Substitutions in a nanobody against archaeal ribosomal protein eL30

The nanobody covered a surface of the archaeal large ribosomal subunit protein eL30 formed by a Gly-Lys-Pro-Phe loop, a nearby strand and the adjoining helices. All structures and binding outcomes described here were computed, not measured.

Target sequence: MADIGKAIRMAVDTGKVEFGAKSALRLARSGEVRLIVVSKNCPKKFKQDIAYYSNLSKTIVYEFDGTSMELGSLCGKPFPVSALNIHDPGNSNVLELVK

Starting nanobody: QVQLVESGGGLVQAGDSLRLSCAASGRIPGIEFAGWFRQALGKEREFVAVIDLETGEIYYTDSVKGRFTISRDNAKNTVYLQMNSLKPEDTAVYYCARMRPTSETPSSGYKYKYYWGQGTQVTVSS

Predicted structure:
């Protein structure tokens, strides 16, 4: 099974995560995160900065093929999520799927 | 059927505080979240603060963390938003909301039914 959406949801349900593009930028700079997921419509400036600092900190960034509303719904949240920051994937294989 | 009534908005100066209240006139079956959204002139409605009514987990948008506090009174079916250190950028119509998942929830996520209040204006002058 290679359903990245289910793996993301499992990480939210069983792991440790943070929501927010500003948090994603802070974590991209520090590298103190296992994976950053960005929505397709995350503002370009945030995506560019996250990508730049993540490359320096060697943090994996995955672009979710959906809007922030779709990513929020996937996470079981009733609000848009432009960035999801995964500290601990819990029972999810999401880190294996994004390589 | 259910009516959400906001109160507490107004005109204030930067640095001031306001407290918004949102009372629901009845119970909505299956509500999982309550919260506050806001819409500035010419912009899309954005998330401000949401509380998970089952777990008590609270979520804030980045721009209000440390300044705004959401709380609830279950006995009064009321949700509050304490807004401290207000900035001109906080100027918007504030809407309270109740949110439940739809009966057609996909396996990879949920769509939500939103129940909105009529909104209360918050204006923060510099």
């Amino acid at each position: 099974m290679a359903d990245i959406g289910k793996a993301i949801r499992m990480a939210v349900d069983t792991g440790k995560v943070e929501f927010g593009a500003k948090s994603a930028l802070r974590l991209a700079r520090s590298g103190e995160v296992r994976l950053i997921v960005v929505s397709k419509n995350c503002p370009k400036k945030f995506k560019q900065d996250i990508a730049y600092y993540s490359n320096l900190s060697k943090t994996i960034v995955y672009e979710f093929d959906g809007t922030s509303m779709e990513l929020g719904s996937l996470c079981g949240k009733p609000f848009p999520v432009s960035a999801l920051n995964i500290h601990d994937p819990g029972n999810s294989n999401v880190l294996e799927l994004v390589k | 059927q259910v009516q959400l009534v906001e109160s507490g908005g107004g005109l204030v100066q930067a640095g001031d505080s306001l407290r918004l209240s949102c009372a629901a006139s009845g119970r909505i079956p299956g509500i999982e979240f309550a919260g506050w959204f806001r819409q500035a002139l010419g912009k899309e409605r954005e998330f401000v603060a949401v509380i998970d009514l089952e777990t008590g987990e609270i979520y804030y948008t980045d721009s209000v963390k440390g300044r705004f506090t959401i709380s609830r009174d279950n006995a009064k079916n009321t949700v509050y938003l304490q807004m401290n250190s207000l900035k001109p950028e906080d100027t918007a119509v504030y809407y309270c909301a109740r949110m439940r998942p739809t009966s057609e929830t996909p396996s990879s996520g949920y769509k939500y039914k939103y129940y909105w209040g009529q909104g209360t204006q918050v204006t923060v002058s510099s």

Residues were numbered sequentially along each chain, without an antibody numbering scheme. Each variant was built on the best design so far, termed the incumbent, and only a variant that improved on it was carried forward.

1. In simulations of the complex, the p.Tyr110His variant bound about as favorably as the incumbent. In CDR3, the backbone of Tyr110 had hydrogen-bonded to target Ser73, which histidine only grazed. New contacts, from binder Asp62 to target Gly20 and binder Lys65 to the backbone of target Phe19, may have compensated.

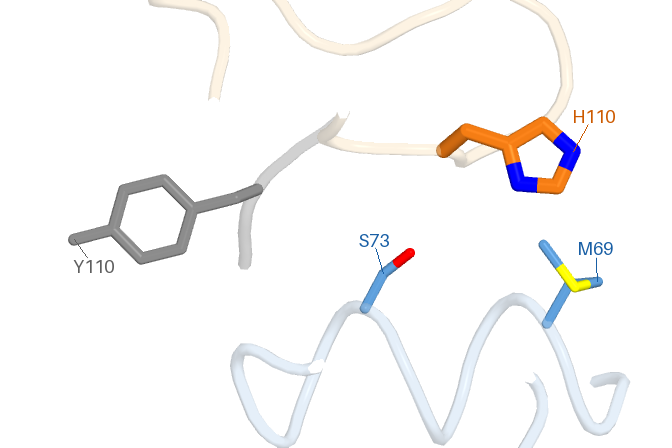
The p.Tyr110His substitution, with the old side chain gray, the new one orange, and target Met69 and Ser73 blue. These views use one predicted model apiece and draw its polar contacts as dashes; some don't hold up in repeat predictions, and the text doesn't count them.

2. The CDR2 substitution p.Tyr59Val gave a worse predicted binder. Tyrosine had lain against target Phe19, Lys77 and Phe79 and hydrogen-bonded to the lysine. The variant could not be placed reliably, perhaps because valine was too short to span these residues.

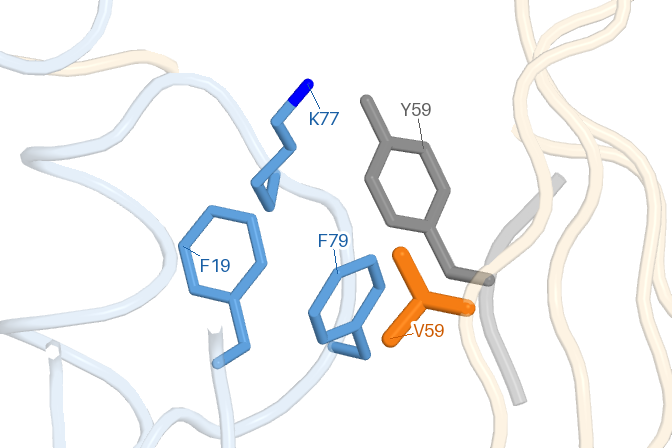
The p.Tyr59Val substitution beside target Phe19, Lys77 and Phe79.

3. Against the incumbent, the variant combining p.Tyr59Lys and p.Met99Phe roughly tied on predicted affinity. The nanobody adopted a different pose, in which Lys59 met target Met69 and Pro78, and CDR3 residue 99 moved from target Pro78 to Phe79. The effects of the two substitutions could not be separated.

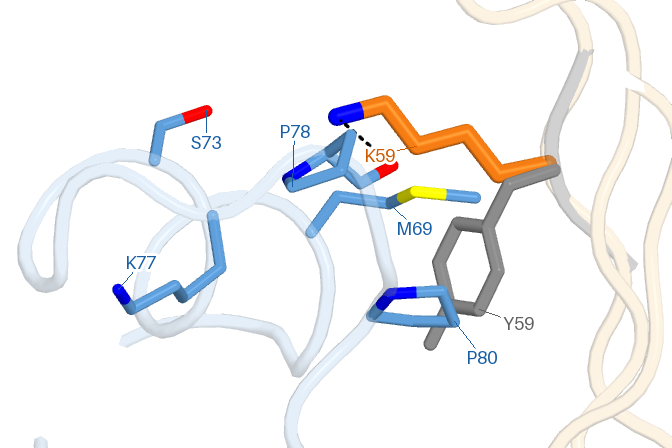
The p.Tyr59Lys substitution with target Met69, Lys77 and Pro78.

4. In the modelled complex, the p.Phe33Leu variant bound less favorably than the incumbent. Phe33, in CDR1, had rested on target Pro78, and leucine yielded no dependable pose. Aromatic faces stack well on proline, an interaction that a branched side chain probably could not reproduce.

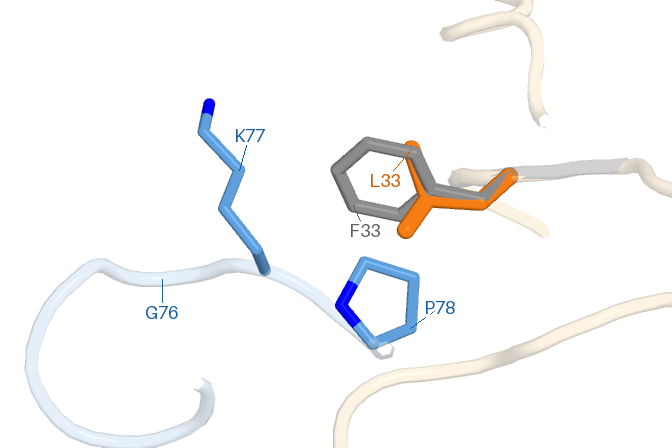
The p.Phe33Leu substitution near target Gly76, Lys77 and Pro78.

5. The CDR3 substitution p.Tyr112Trp produced a better predicted binder, which became the incumbent. Like tyrosine, tryptophan covered target Gly76, Lys77 and Pro78, but its hydrogen bond went to the backbone of Lys77 instead of Gly76. The broader indole plausibly fitted this loop more closely while still supplying a donor.

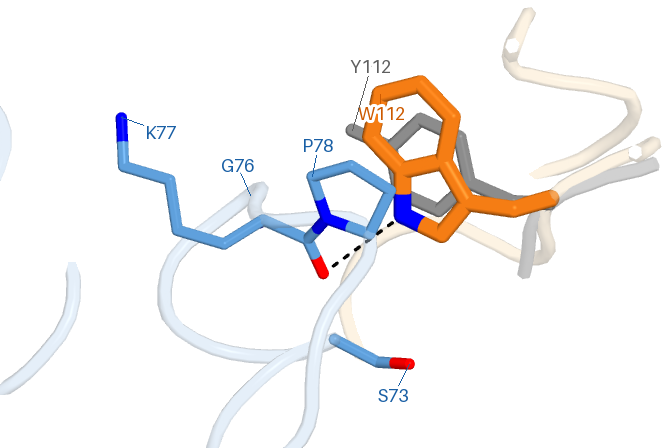
The p.Tyr112Trp substitution beside target Gly76, Lys77 and Pro78.

6. Against the new incumbent, the p.Trp112Glu variant lost heavily on predicted affinity. No reliable pose remained once the indole was removed from target Gly76, Lys77 and Pro78. Despite the nearby lysine, a carboxylate was apparently a poor replacement for a flat ring.

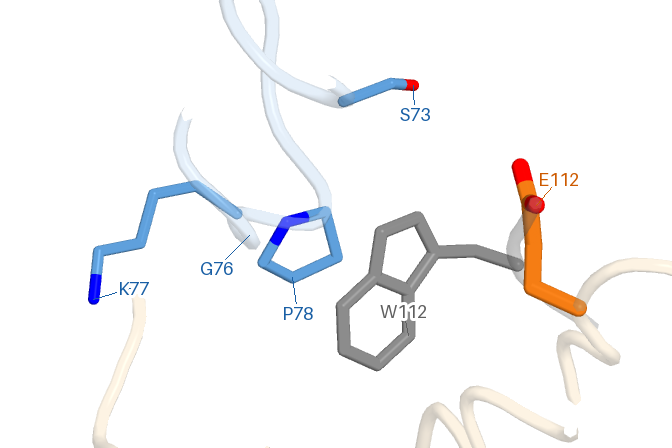
The p.Trp112Glu substitution beside target Gly76, Lys77 and Pro78.

7. In simulations, the p.Tyr114Ala variant bound about as well as the incumbent. Tyr114, in CDR3, had hydrogen-bonded to the backbone of target Pro78, whereas alanine made no persistent contact. That bond therefore seemed to contribute little.

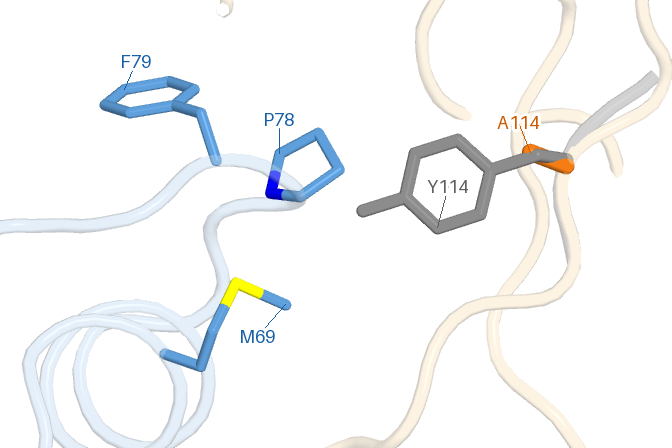
The p.Tyr114Ala substitution with target Met69, Pro78 and Phe79.

8. The substitution p.Tyr110Trp brought no appreciable change in predicted binding. Tryptophan gave up the tyrosine's packing against target Arg9 and Gly76, but its backbone stayed hydrogen-bonded to target Ser73. Ring packing at this position appeared dispensable.

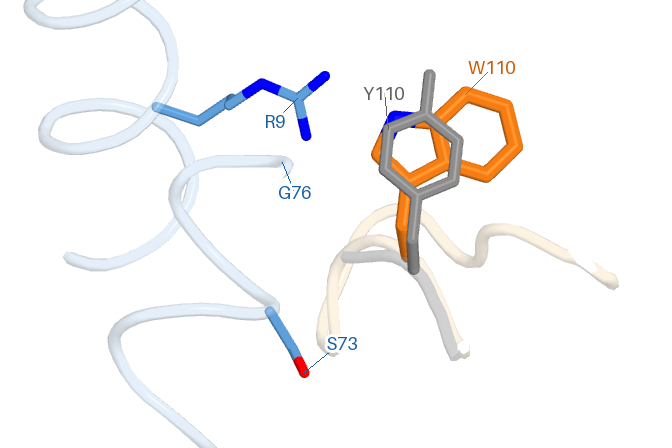
The p.Tyr110Trp substitution with target Arg9, Ser73 and Gly76.

9. The variant combining p.Ile58Thr in CDR2 and p.Pro106Leu in CDR3 beat the incumbent on predicted affinity, and both substitutions were retained. Neither position touched the target consistently before or after, and binder Tyr110 lost its bond to the backbone of target Ser73. The contacts did not explain the gain, and neither substitution could be credited alone.

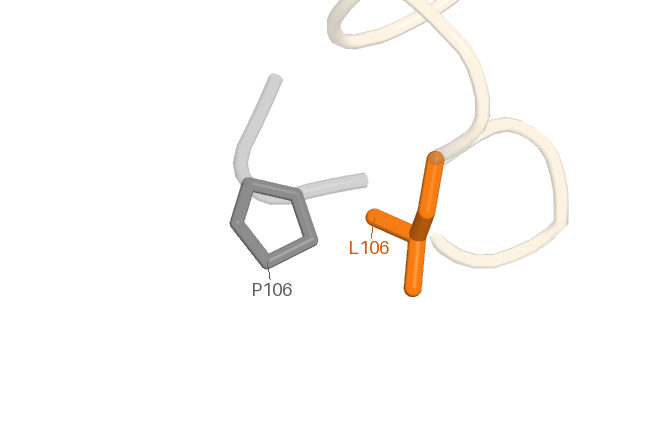
The p.Pro106Leu substitution, with no target residue near enough to be drawn.

10. In simulations, the variant carrying p.Phe33Leu and p.Val50Ile bound far less favorably than the incumbent. Binder Phe33 had contacted target Pro78, and Val50, in CDR2, target Phe79; the variant had no trustworthy pose. Leucine had already been harmful alone, so the role of isoleucine remained unresolved.

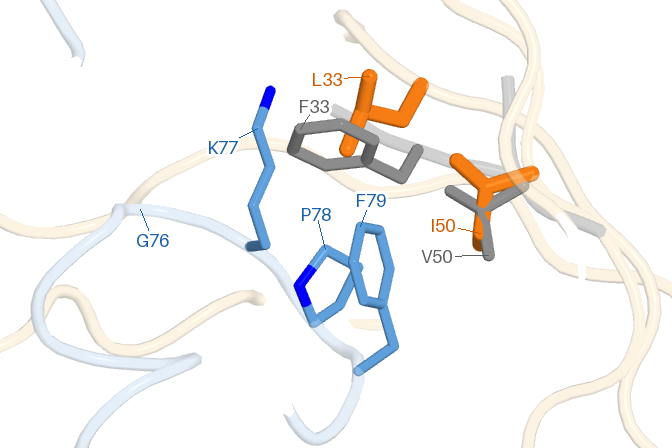
The p.Phe33Leu and p.Val50Ile substitutions with target Gly76 to Phe79.

11. The substitution p.Tyr59Gln yielded a worse predicted binder. Glutamine still reached target Phe19 and Phe79 but lost both the packing and the hydrogen bond with target Lys77. In this pose, tyrosine's ring and hydroxyl seemed better suited to engaging the phenylalanines and the lysine together.

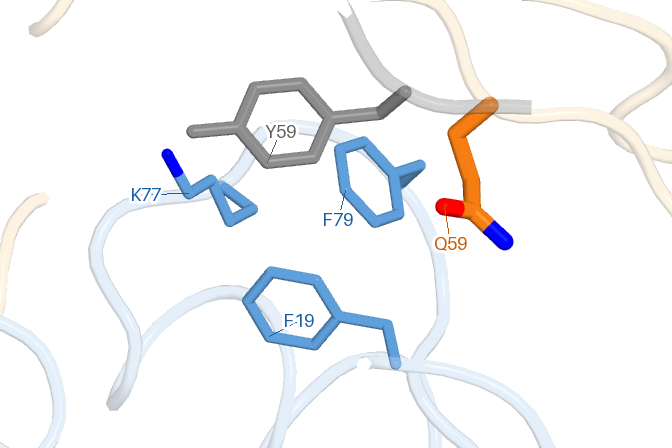
The p.Tyr59Gln substitution beside target Phe19, Lys77 and Phe79.

12. Against the incumbent, the p.Ser107Tyr variant was about level on predicted affinity. This CDR3 serine had made no lasting contact, whereas tyrosine leaned on Lys6 in a target helix. The added contact brought no evident benefit.

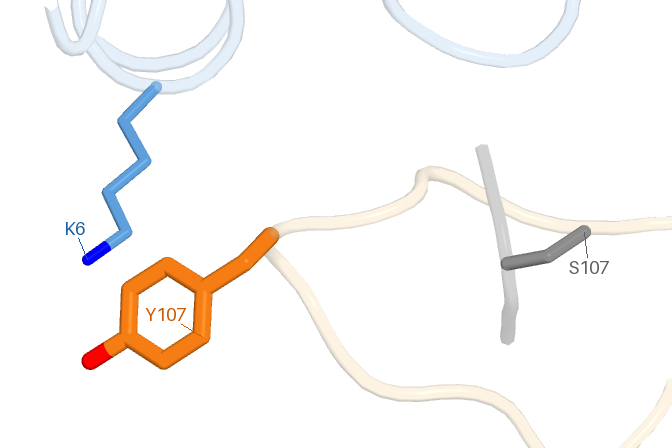
The p.Ser107Tyr substitution near target Lys6.

13. In the modelled complex, the p.Tyr114Trp variant bound less favorably than the incumbent. Tryptophan remained against target Pro78 but lost the hydrogen bond to its backbone. Because alanine had earlier been tolerated without that bond, the bulk of the indole was the likelier cause.

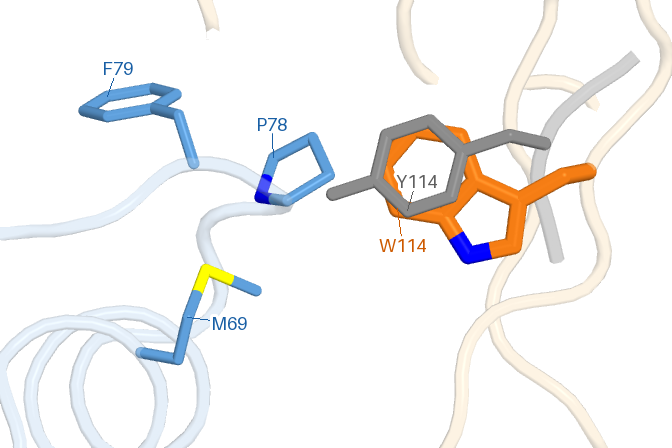
The p.Tyr114Trp substitution with target Met69, Pro78 and Phe79.

14. The substitution p.Trp112Ile gave a far worse predicted binder. Isoleucine still touched target Gly76 and Lys77 but lost Pro78 and the backbone hydrogen bond. The pose shifted, and binder Tyr59 parted from target Phe19 and Lys77, suggesting that the ring at 112 had also helped position CDR2.

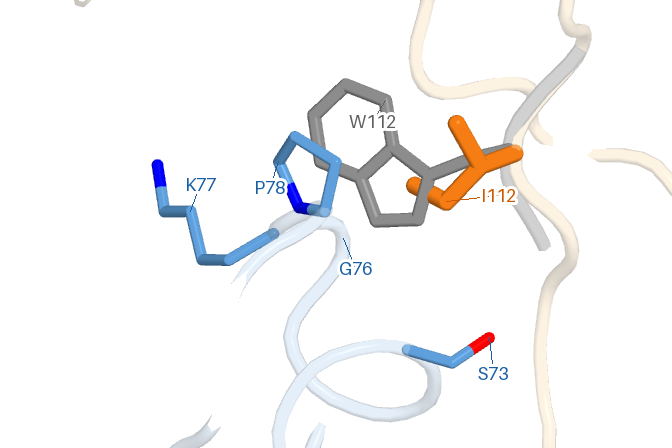
The p.Trp112Ile substitution beside target Gly76, Lys77 and Pro78.

15. Against the incumbent, the p.Tyr110Thr variant won on predicted affinity and took its place. Threonine hydrogen-bonded to target Arg9, kept the existing bond to target Ser73 and restored the one between their backbones. Binder Glu104 also gained a salt bridge with Arg9. A small hydroxyl-bearing side chain may have let the arginine settle between polar partners.

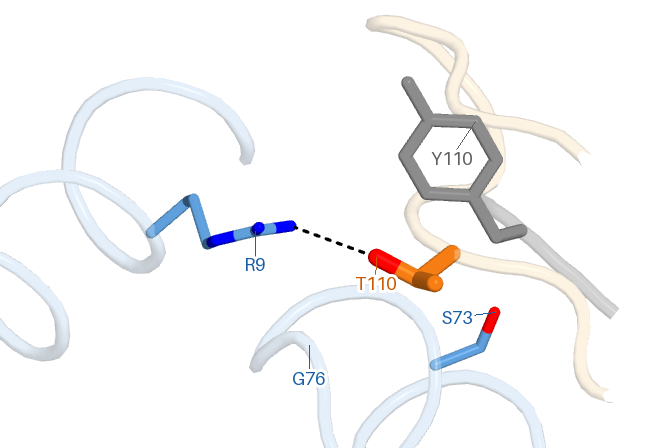
The p.Tyr110Thr substitution with target Arg9, Ser73 and Gly76.

16. In simulations, the p.Thr105Asn variant bound about as favorably as the incumbent. Neither residue at this CDR3 position engaged the target persistently, consistent with a neutral exchange of small polar side chains.

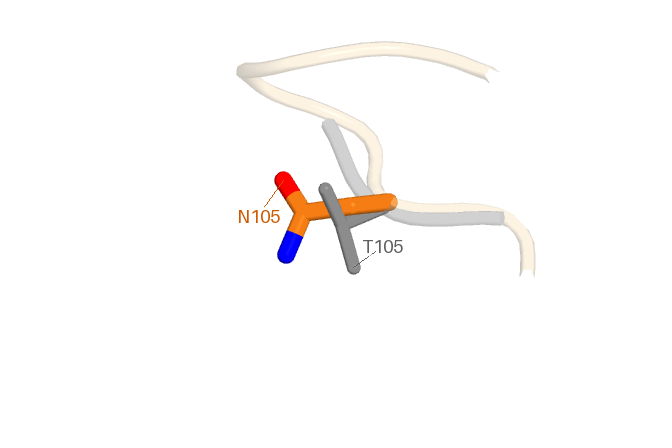
The p.Thr105Asn substitution, with no target residue near enough to be drawn.

17. The CDR3 substitution p.Gly109Leu produced a worse predicted binder. Glycine had only brushed target Arg9, Ser73 and Leu74. Leucine packed against the latter two, and binder Ser108 gained packing and a backbone hydrogen bond with Arg9. These additions did not explain the loss, although the loop may have needed glycine's flexibility.

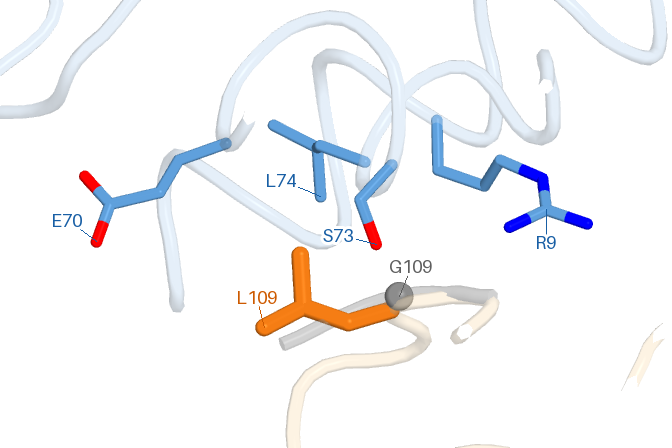
The p.Gly109Leu substitution with target Arg9, Ser73 and Leu74.

18. Retested alone against the current incumbent, p.Phe33Leu lost heavily on predicted affinity. Without the ring on target Pro78, the nanobody again could not be placed with confidence. The intervening gains had evidently not made Phe33 dispensable.

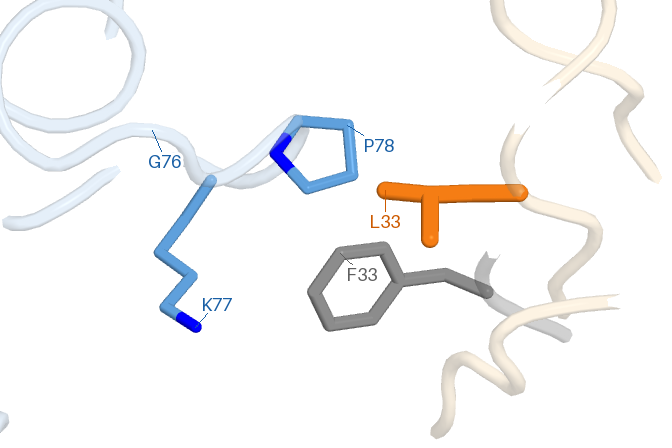
The p.Phe33Leu substitution near target Gly76, Lys77 and Pro78.

The best design overall was variant 15, carrying p.Ile58Thr, p.Pro106Leu, p.Tyr110Thr and p.Tyr112Trp. It was predicted to bind far better than the starting nanobody, and its interface was modelled with confidence.

Final nanobody: QVQLVESGGGLVQAGDSLRLSCAASGRIPGIEFAGWFRQALGKEREFVAVIDLETGETYYTDSVKGRFTISRDNAKNTVYLQMNSLKPEDTAVYYCARMRPTSETLSSGTKWKYYWGQGTQVTVSS

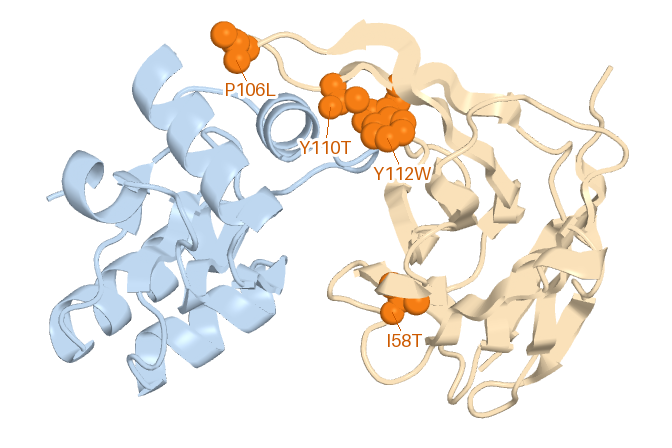
The final complex, with the target pale blue, the binder pale orange and the side chains differing from the start as orange spheres.

Taken together, the predictions favored a binder that surrounded the target loop from Gly76 to Phe79 with aromatic side chains. Phenylalanine at binder position 33 met target Pro78, tryptophan at 112 covered target Gly76 to Pro78, and tyrosine at 59 bridged target Phe19, Lys77 and Phe79. Binder Phe47, Val50 and Met99 completed this nonpolar patch. At its edges the favored contacts were mostly polar: threonine at binder position 110 engaged target Arg9 and Ser73, supported by binder Glu104, while framework Asp62 and Lys65 hydrogen-bonded within the target segment from Phe19 to Ser23. Binder Thr58 and Leu106 were favored as a pair, with the leucine reaching target Lys6 in the final model.

The predictions argued against leucine at binder position 33, valine or glutamine at 59, glutamate or isoleucine at 112, and added bulk at 109 or 114. They favored keeping the central aromatic rings and matching polar partners at the rim over simply adding contacts.